# Editing a minibinder against immunity protein Imm1

The target was immunity protein Imm1 from Clostridiaceae.

Target sequence: MDFSSLVLMEKDIKTNQFIKEMGSFAVNEGAEYITKFYYDGEKVNIFFDTNRDVEEWEFYAIYDLFDGSAFEENGFILEEVDDEYNPTWVLKFDYIEEHNKMEEKIQLACEIIEEEMNKVFENIKNKEEEYKE

Starting binder sequence: MSKRKRSKYKTAYVPQEITVDYELNGEPKTKTFILFLDAVQYEEGEEVDEEEVKRENLEFAEQVVERFLKKVEEENKKQ

The two are predicted to dock like this:
Amino acid sequence: MDFSSLVLMEKDIKTNQFIKEMGSFAVNEGAEYITKFYYDGEKVNIFFDTNRDVEEWEFYAIYDLFDGSAFEENGFILEEVDDEYNPTWVLKFDYIEEHNKMEEKIQLACEIIEEEMNKVFENIKNKEEEYKE
Amino acid sequence: MSKRKRSKYKTAYVPQEITVDYELNGEPKTKTFILFLDAVQYEEGEEVDEEEVKRENLEFAEQVVERFLKKVEEENKKQ
């Protein structure tokens, strides 16, 4: 069975224009959270969000409780993306020339996204009253 | 310490799912690509014209397919 592949495009961030295809890489569970995927000339960027609309209290609780440490332990830079409707982050890492290693890195990102997203949704369940004010 | 700011604008991500049937070394195969292009922002309650977004992205999707099939053709020549 063939996995779906994400297409990595190079994007000129100054003009917001796509330049060329860099490759395509198989993914696994966790990829459903991914919303953007491009190379910016310096780093590969993987954007992800909650894959559903969250309530206002959830927005703040999720950002507070999301644990990004596993990403940094595995060589990703994790940043929050400001001014979004749903909690959104971007992962950044250096471009990897060897296809299989790039693919493994992207699949690792998917795995961590899946795990950490499941954790944060569980962790906010008793926080509604705290965040509604 | 900065306070996180929630946008009142939603983002419609319209990823292009592209399924390509092809032949590699005489064997039929199928591959699915997911292409992320620019998103469209809208206010809650508005509707996004998905047909227009898909139309704007069609050219990039076709380019992905063309480049993939060219790579398959080159690979078949190595055999």

Every structure and binding outcome described here was computed rather than measured.

## Lysine 10 to glutamine, phenylalanine 33 to valine

In silico, editing lysine 10 to glutamine and phenylalanine 33 to valine lowered affinity relative to the starting binder, which remained the reference, the best design so far. Binder Lys10 had formed a salt bridge with target Asp53 and rested against Tyr85, while binder Phe33 had covered target Val7 and Ser24. The candidate could not be placed reliably, so its new contacts were unknown.

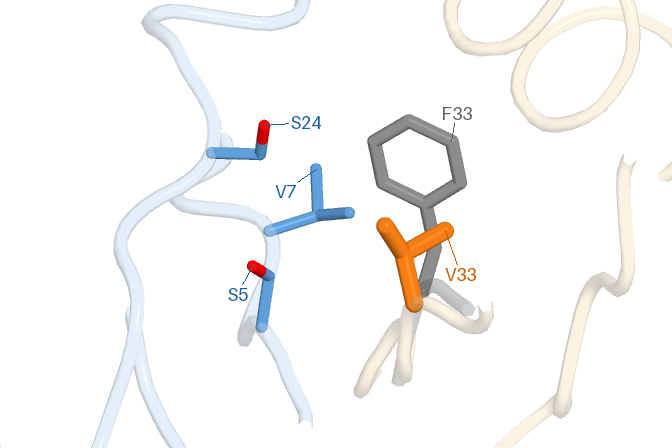
Binder phenylalanine 33 to valine near target Ser5, Val7 and Ser24, with the old side chain gray, the new one orange and target residues blue. Only one of the repeated predictions is pictured each time, with dashes for its possible hydrogen bonds; the text counts only contacts that most of the models share.

## Lysine 31 to glutamine, phenylalanine 36 to leucine

As a result of editing lysine 31 to glutamine and phenylalanine 36 to leucine, predicted affinity was gained, and this candidate became the reference. Binder Gln31 preserved the hydrogen bond to target Ser5 without lysine's charge. The smaller Leu36 still met target Leu6, Ile34, Thr35 and Lys36 but no longer reached Phe37, and binder Tyr13 lost touch with target Lys36. These contacts did not explain the gain.

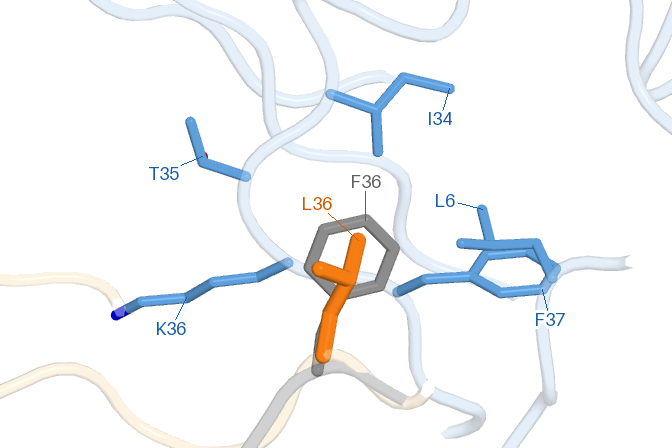
Binder phenylalanine 36 to leucine among target Leu6, Ile34, Thr35, Lys36 and Phe37.

## Phenylalanine 60 to tyrosine, valine 64 to threonine

Phenylalanine 60 to tyrosine and valine 64 to threonine, both in the helix, gave a likely better binder by prediction, and both were carried forward. Binder Tyr60 lay against target Met9 and Phe18, as phenylalanine had. Binder Thr64 gave up valine's contact with target Val7 but added a hydrogen bond to Glu21. A hydroxyl plausibly suited that carboxylate better than a methyl group, although neither edit was tested alone.

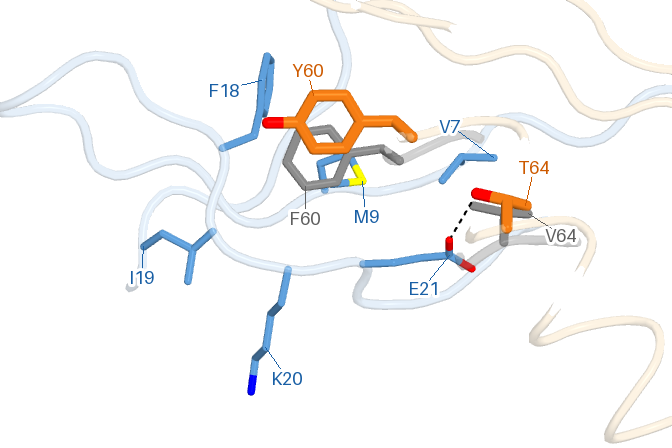
Binder phenylalanine 60 to tyrosine and valine 64 to threonine near target Val7, Met9, Phe18 and Glu21.

## Tyrosine 9 to lysine, leucine 35 to methionine

Tyrosine 9 to lysine with leucine 35 to methionine was worth a look, because it severely impaired predicted binding. Binder loop position 9 only grazed target Tyr85 with either residue, and strand position 35 kept its contact with target Val7. Binder Thr64 lost its hydrogen bond to target Glu21, but little else accounted for so large a drop.

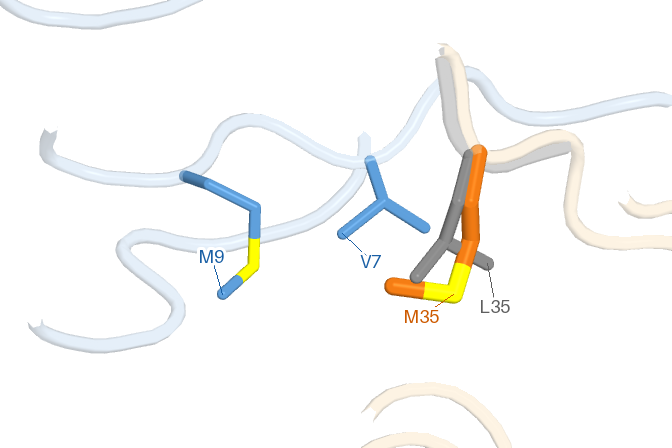
Binder leucine 35 to methionine beside target Val7 and Met9.

## Threonine 32 to glutamine, isoleucine 34 to serine

With threonine 32 to glutamine and isoleucine 34 to serine, computed affinity fell far below the reference. The binder's second strand kept its backbone hydrogen bonds to target Ser5 and Val7. However, binder Ser34 exchanged isoleucine's packing against target Ser4 and Leu6 for a hydrogen bond to Ser4, and binder Thr64 lost its bond to target Glu21. Strand pairing may have needed a nonpolar side chain to support it.

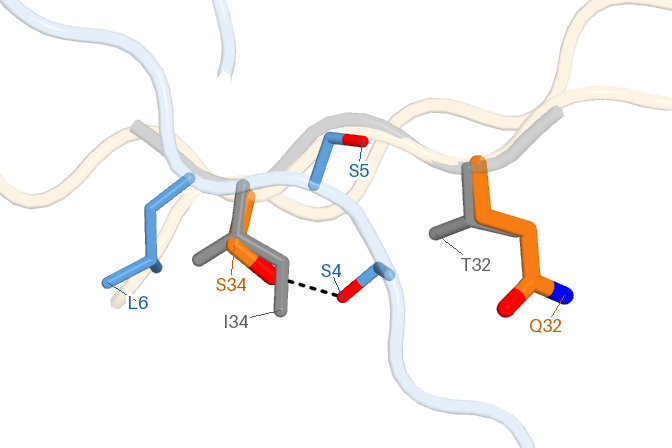
Binder threonine 32 to glutamine and isoleucine 34 to serine along target Ser4, Ser5 and Leu6.

## Tyrosine 9 to valine, phenylalanine 33 to histidine

Editing tyrosine 9 to valine and phenylalanine 33 to histidine cost a great deal of predicted affinity. Binder position 9 again only brushed target Tyr85. Binder His33 hydrogen-bonded to target Ser24 but lacked phenylalanine's packing across Ser5, Val7 and Ser24, suggesting that a polar ring covered this surface poorly. Binder Thr64 also left target Glu21 for Val7.

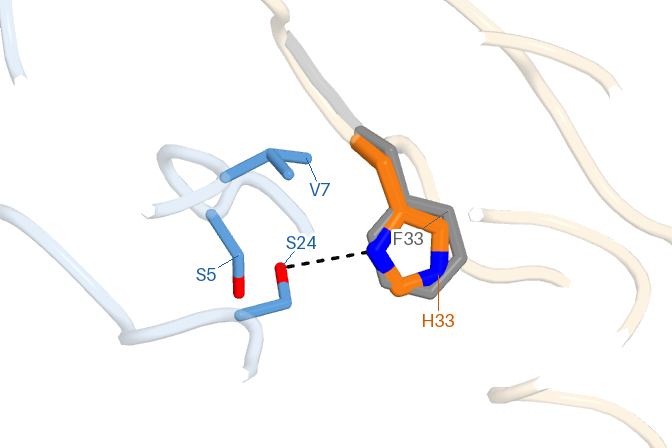
Binder phenylalanine 33 to histidine beside target Ser5, Val7 and Ser24.

## Arginine 6 to proline, leucine 36 to phenylalanine

Arginine 6 to proline and leucine 36 to phenylalanine gave a binder predicted to be poorer than the reference. Binder Arg6 had hydrogen-bonded to the backbone of target Val54 and Tyr85. Proline, which has no hydrogen-bond donor, simply leaned on target Phe59 and Tyr60. Binder Arg4 also switched a salt bridge from target Asp64 to Asp82. The disturbed loop probably outweighed binder Phe36 regaining target Phe37.

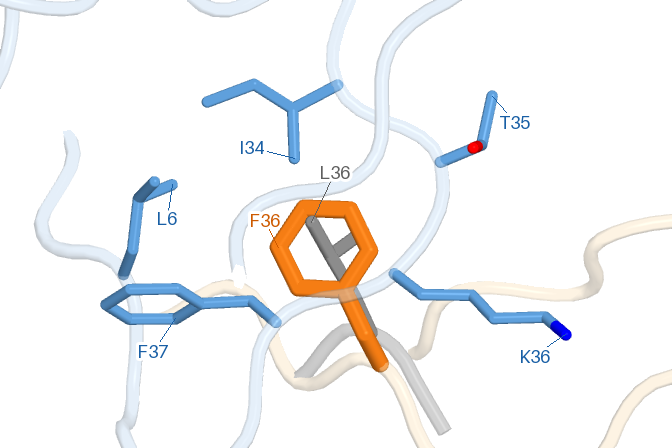
Binder leucine 36 to phenylalanine among target Leu6, Ile34, Thr35, Lys36 and Phe37.

## Leucine 36 to phenylalanine, asparagine 57 to tyrosine

Leucine 36 to phenylalanine with asparagine 57 to tyrosine merited a look, because it weakened modelled binding. Binder Phe36 again reached target Phe37, while helix position 57 made no lasting target contact before or after. Elsewhere, the backbone of binder Lys5 lost hydrogen bonds to target Asp82 and Asp83. Contacts at the edited positions left the decline unexplained.

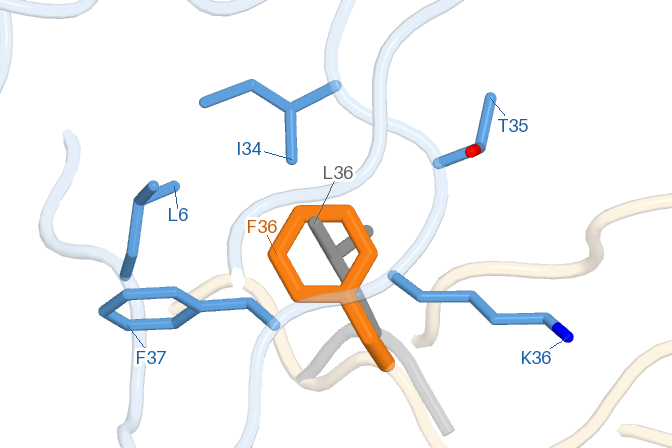
Binder leucine 36 to phenylalanine beside target Leu6 and Ile34 through Phe37.

## Aspartate 38 to leucine, threonine 64 to isoleucine

In silico, aspartate 38 to leucine with threonine 64 to isoleucine sharply reduced affinity. Binder position 38 lost a marginal contact with target Phe18. Binder Ile64 touched target Val7 and Glu21 but could not hydrogen-bond to the carboxylate. This fitted a preference for threonine's hydroxyl, though removing the charge at position 38 could also have mattered.

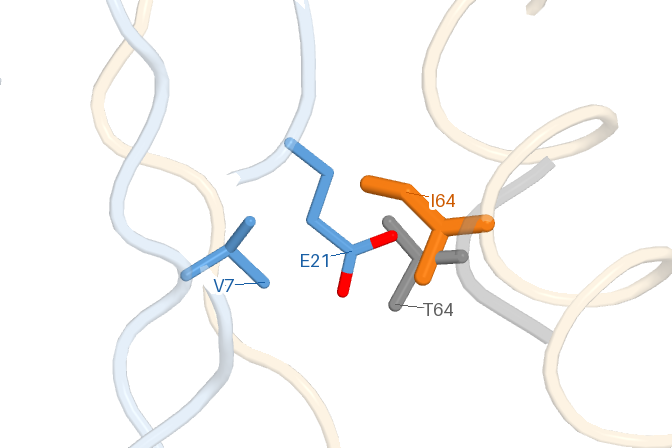
Binder threonine 64 to isoleucine near target Val7 and Glu21.

## Lysine 10 to methionine, aspartate 38 to arginine

As a result of editing lysine 10 to methionine and aspartate 38 to arginine, much predicted affinity was lost. Binder Met10 still lay against target Tyr85 but, being uncharged, could not keep the salt bridge to target Asp53. Binder Arg38 found no stable partner on the target. Lysine's charge therefore seemed important, with the caveat that a charge reversal accompanied its removal.

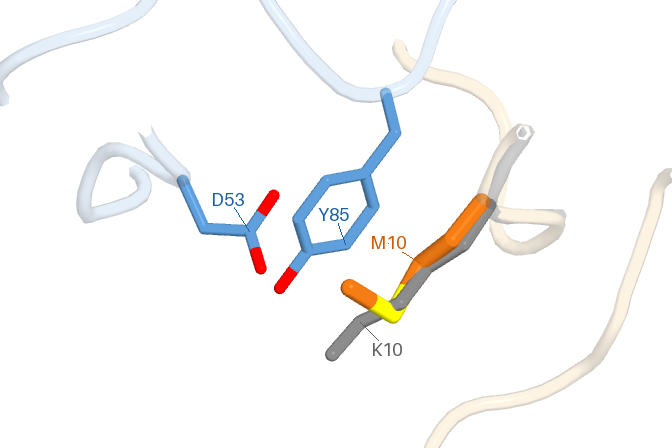
Binder lysine 10 to methionine beside target Asp53 and Tyr85.

## Threonine 30 to histidine, arginine 67 to histidine

Threonine 30 to histidine and arginine 67 to histidine made a binder expected to be weaker than the reference. Binder His30 turned a glancing contact with target Asp2 into packing and a hydrogen bond. In the helix, His67 replaced arginine's salt bridge to target Glu21 with a hydrogen bond, and binder Thr64 lost its own bond there. Shorter and mostly neutral, histidine probably served that acid less well.

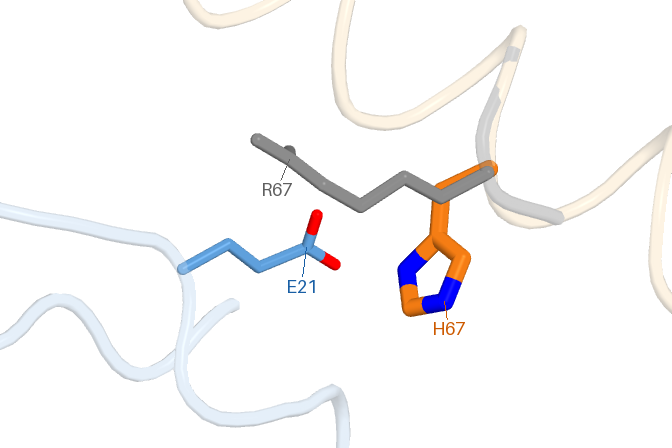
Binder arginine 67 to histidine near target Glu21.

## Arginine 6 to lysine, lysine 10 to leucine

Arginine 6 to lysine with lysine 10 to leucine deserved attention, because it greatly impaired predicted binding. The binder shifted, and neither new residue held the target, giving up the old contacts with Asp53, Val54, Phe59 and Tyr85. Binder Arg4 also let go of target Tyr63 and Asp64. New contacts from binder Ser2 and Lys3 apparently could not compensate, nor could keeping a positive charge at position 6.

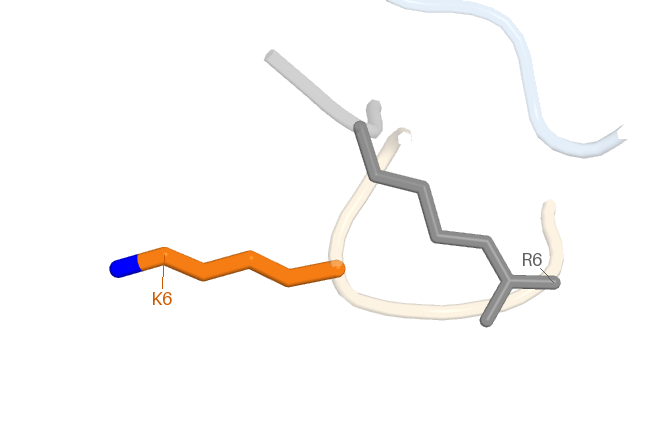
Binder arginine 6 to lysine, with the old binder overlaid on the new pose and no target residue near enough to draw.

## Arginine 4 to histidine, arginine 6 to tyrosine

With arginine 4 to histidine and arginine 6 to tyrosine, computed affinity declined steeply. Binder His4 touched target Phe59 and Tyr63 and hydrogen-bonded to Glu80, but arginine's salt bridges to Asp64 and Glu80 were gone. Binder Tyr6 retained packing against target Phe59 and Tyr85 without the hydrogen bonds to the target backbone. Aromatic contact seemed a poor substitute for arginine on this acidic surface.

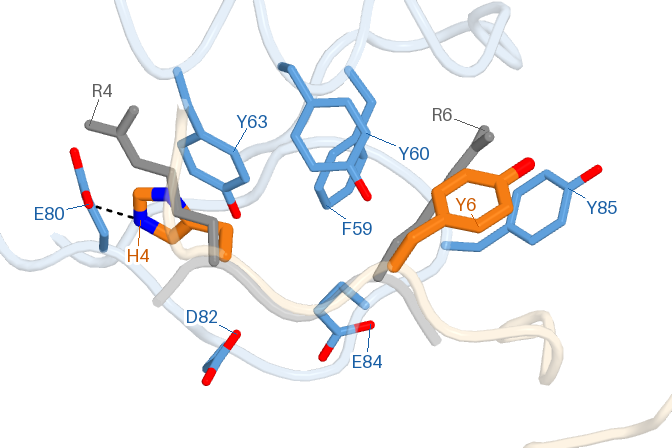
Binder arginine 4 to histidine and arginine 6 to tyrosine near target Phe59, Tyr63, Glu80 and Tyr85.

## Phenylalanine 33 to leucine, isoleucine 34 to methionine

Editing phenylalanine 33 to leucine and isoleucine 34 to methionine brought a large loss of predicted affinity. Binder Leu33 only skimmed target Ser5, Val7 and Ser24, which the ring had covered. Binder Met34 kept the strand pairing and the contact with target Leu6, trading Ser4 for Met1, while binder Thr64 lost its hydrogen bond to target Glu21. Both replacements were nonpolar, so shape probably mattered too.

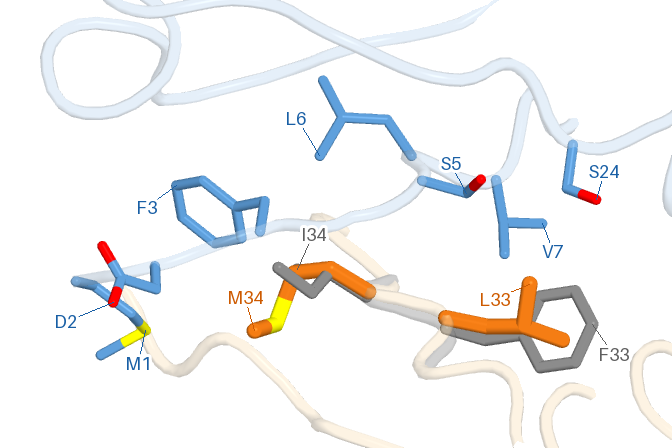
Binder phenylalanine 33 to leucine and isoleucine 34 to methionine near target Met1, Ser5, Leu6, Val7 and Ser24.

## Arginine 6 to tyrosine, lysine 10 to tyrosine

Arginine 6 to tyrosine and lysine 10 to tyrosine yielded a binder predicted to be far poorer than the reference. Neither tyrosine settled against the target. The backbone hydrogen bonds from binder Lys5 and Ser7 to target Asp82, Asp83 and Glu84 also disappeared, suggesting that the two basic side chains had helped hold the whole loop in place.

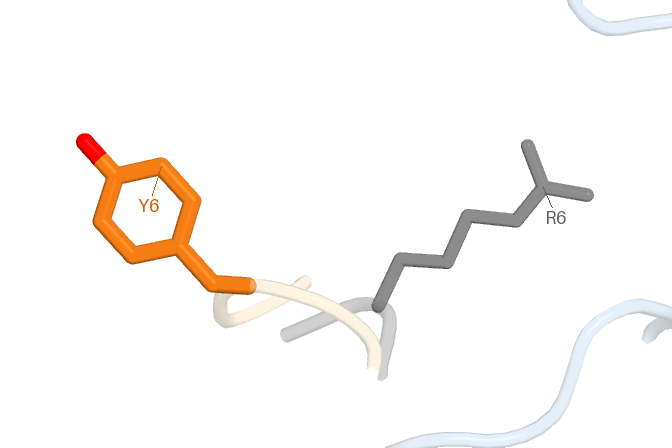
Binder arginine 6 to tyrosine, with the old binder overlaid on the new pose and no target residue within drawing range.

## Proline 15 to serine, leucine 36 to phenylalanine

Proline 15 to serine with leucine 36 to phenylalanine was worth a look, because it improved predicted binding, making this candidate the reference. Binder Phe36 regained target Phe37 and binder Thr11 hydrogen-bonded to target Glu84, while binder Leu37 lost target Phe18. Position 15 had no persistent target contact with either residue. Since Phe36 had also appeared in two losing candidates, removing proline from the first strand may have helped, but that edit was never isolated.

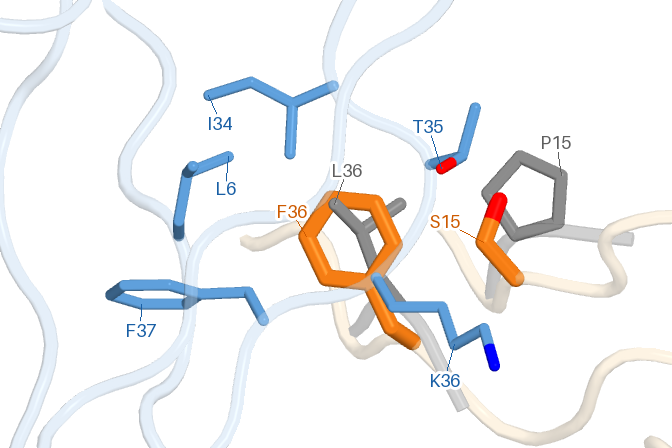
Binder proline 15 to serine and leucine 36 to phenylalanine, with target Leu6 and Ile34 through Phe37.

## Arginine 6 to isoleucine, tyrosine 13 to isoleucine

In silico, arginine 6 to isoleucine with tyrosine 13 to isoleucine left affinity far below the new reference. Binder Ile6 touched target Glu56, Phe59 and Tyr60 but could not reproduce arginine's hydrogen bonds. Binder Ile13 lost tyrosine's contacts with target Thr35 and Lys36, and binder Thr11 released target Glu84. Either edit could have driven the decline.

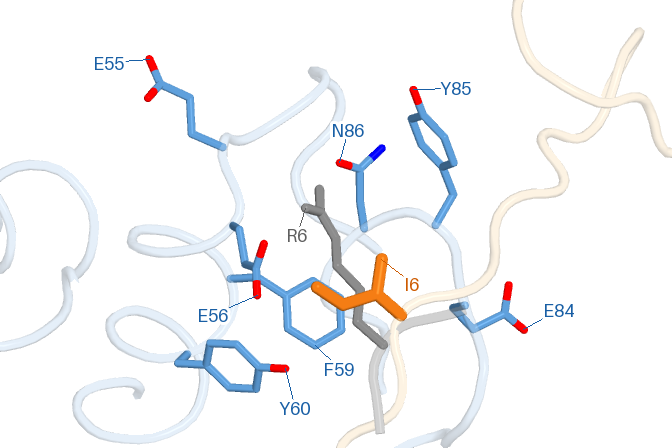
Binder arginine 6 to isoleucine near target Glu56, Phe59, Tyr60 and Tyr85.

## The final design

The best design carried proline 15 to serine, lysine 31 to glutamine, phenylalanine 60 to tyrosine and valine 64 to threonine, with position 36 back at phenylalanine. It was predicted to bind far better than the start, through a confidently modelled interface.

Final binder sequence: MSKRKRSKYKTAYVSQEITVDYELNGEPKTQTFILFLDAVQYEEGEEVDEEEVKRENLEYAEQTVERFLKKVEEENKKQ

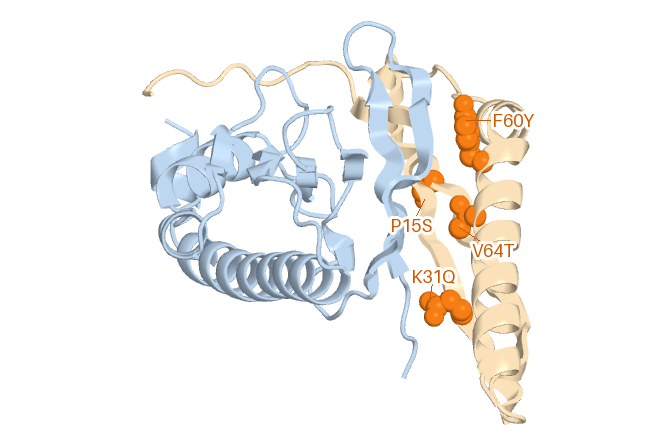
The final complex, with the target pale blue, the binder pale orange and side chains that differ from the start as orange spheres.

## What Imm1 wanted from a binder

The predictions favored basic binder residues against the target's acidic region: Arg4 at Asp64 and Glu80, Lys10 at Asp53, and Arg6 at the backbone of Val54 and Tyr85. They also favored a binder strand paired with target Ser5 and Val7, carrying an aromatic Phe33, a branched nonpolar Ile34 and Leu35. Binder position 36 accepted leucine or phenylalanine against target Leu6 and Ile34.

On the binder's helix, the preferred combination was Tyr60 against target Met9 and Phe18, with the hydroxyl of Thr64 and the charge of Arg67 both engaging target Glu21.

Because edits came in pairs, these preferences remained inferences. The predictions argued against replacing the basic anchors, making binder positions 33 and 34 smaller or more polar, and giving up the polar contacts with target Glu21.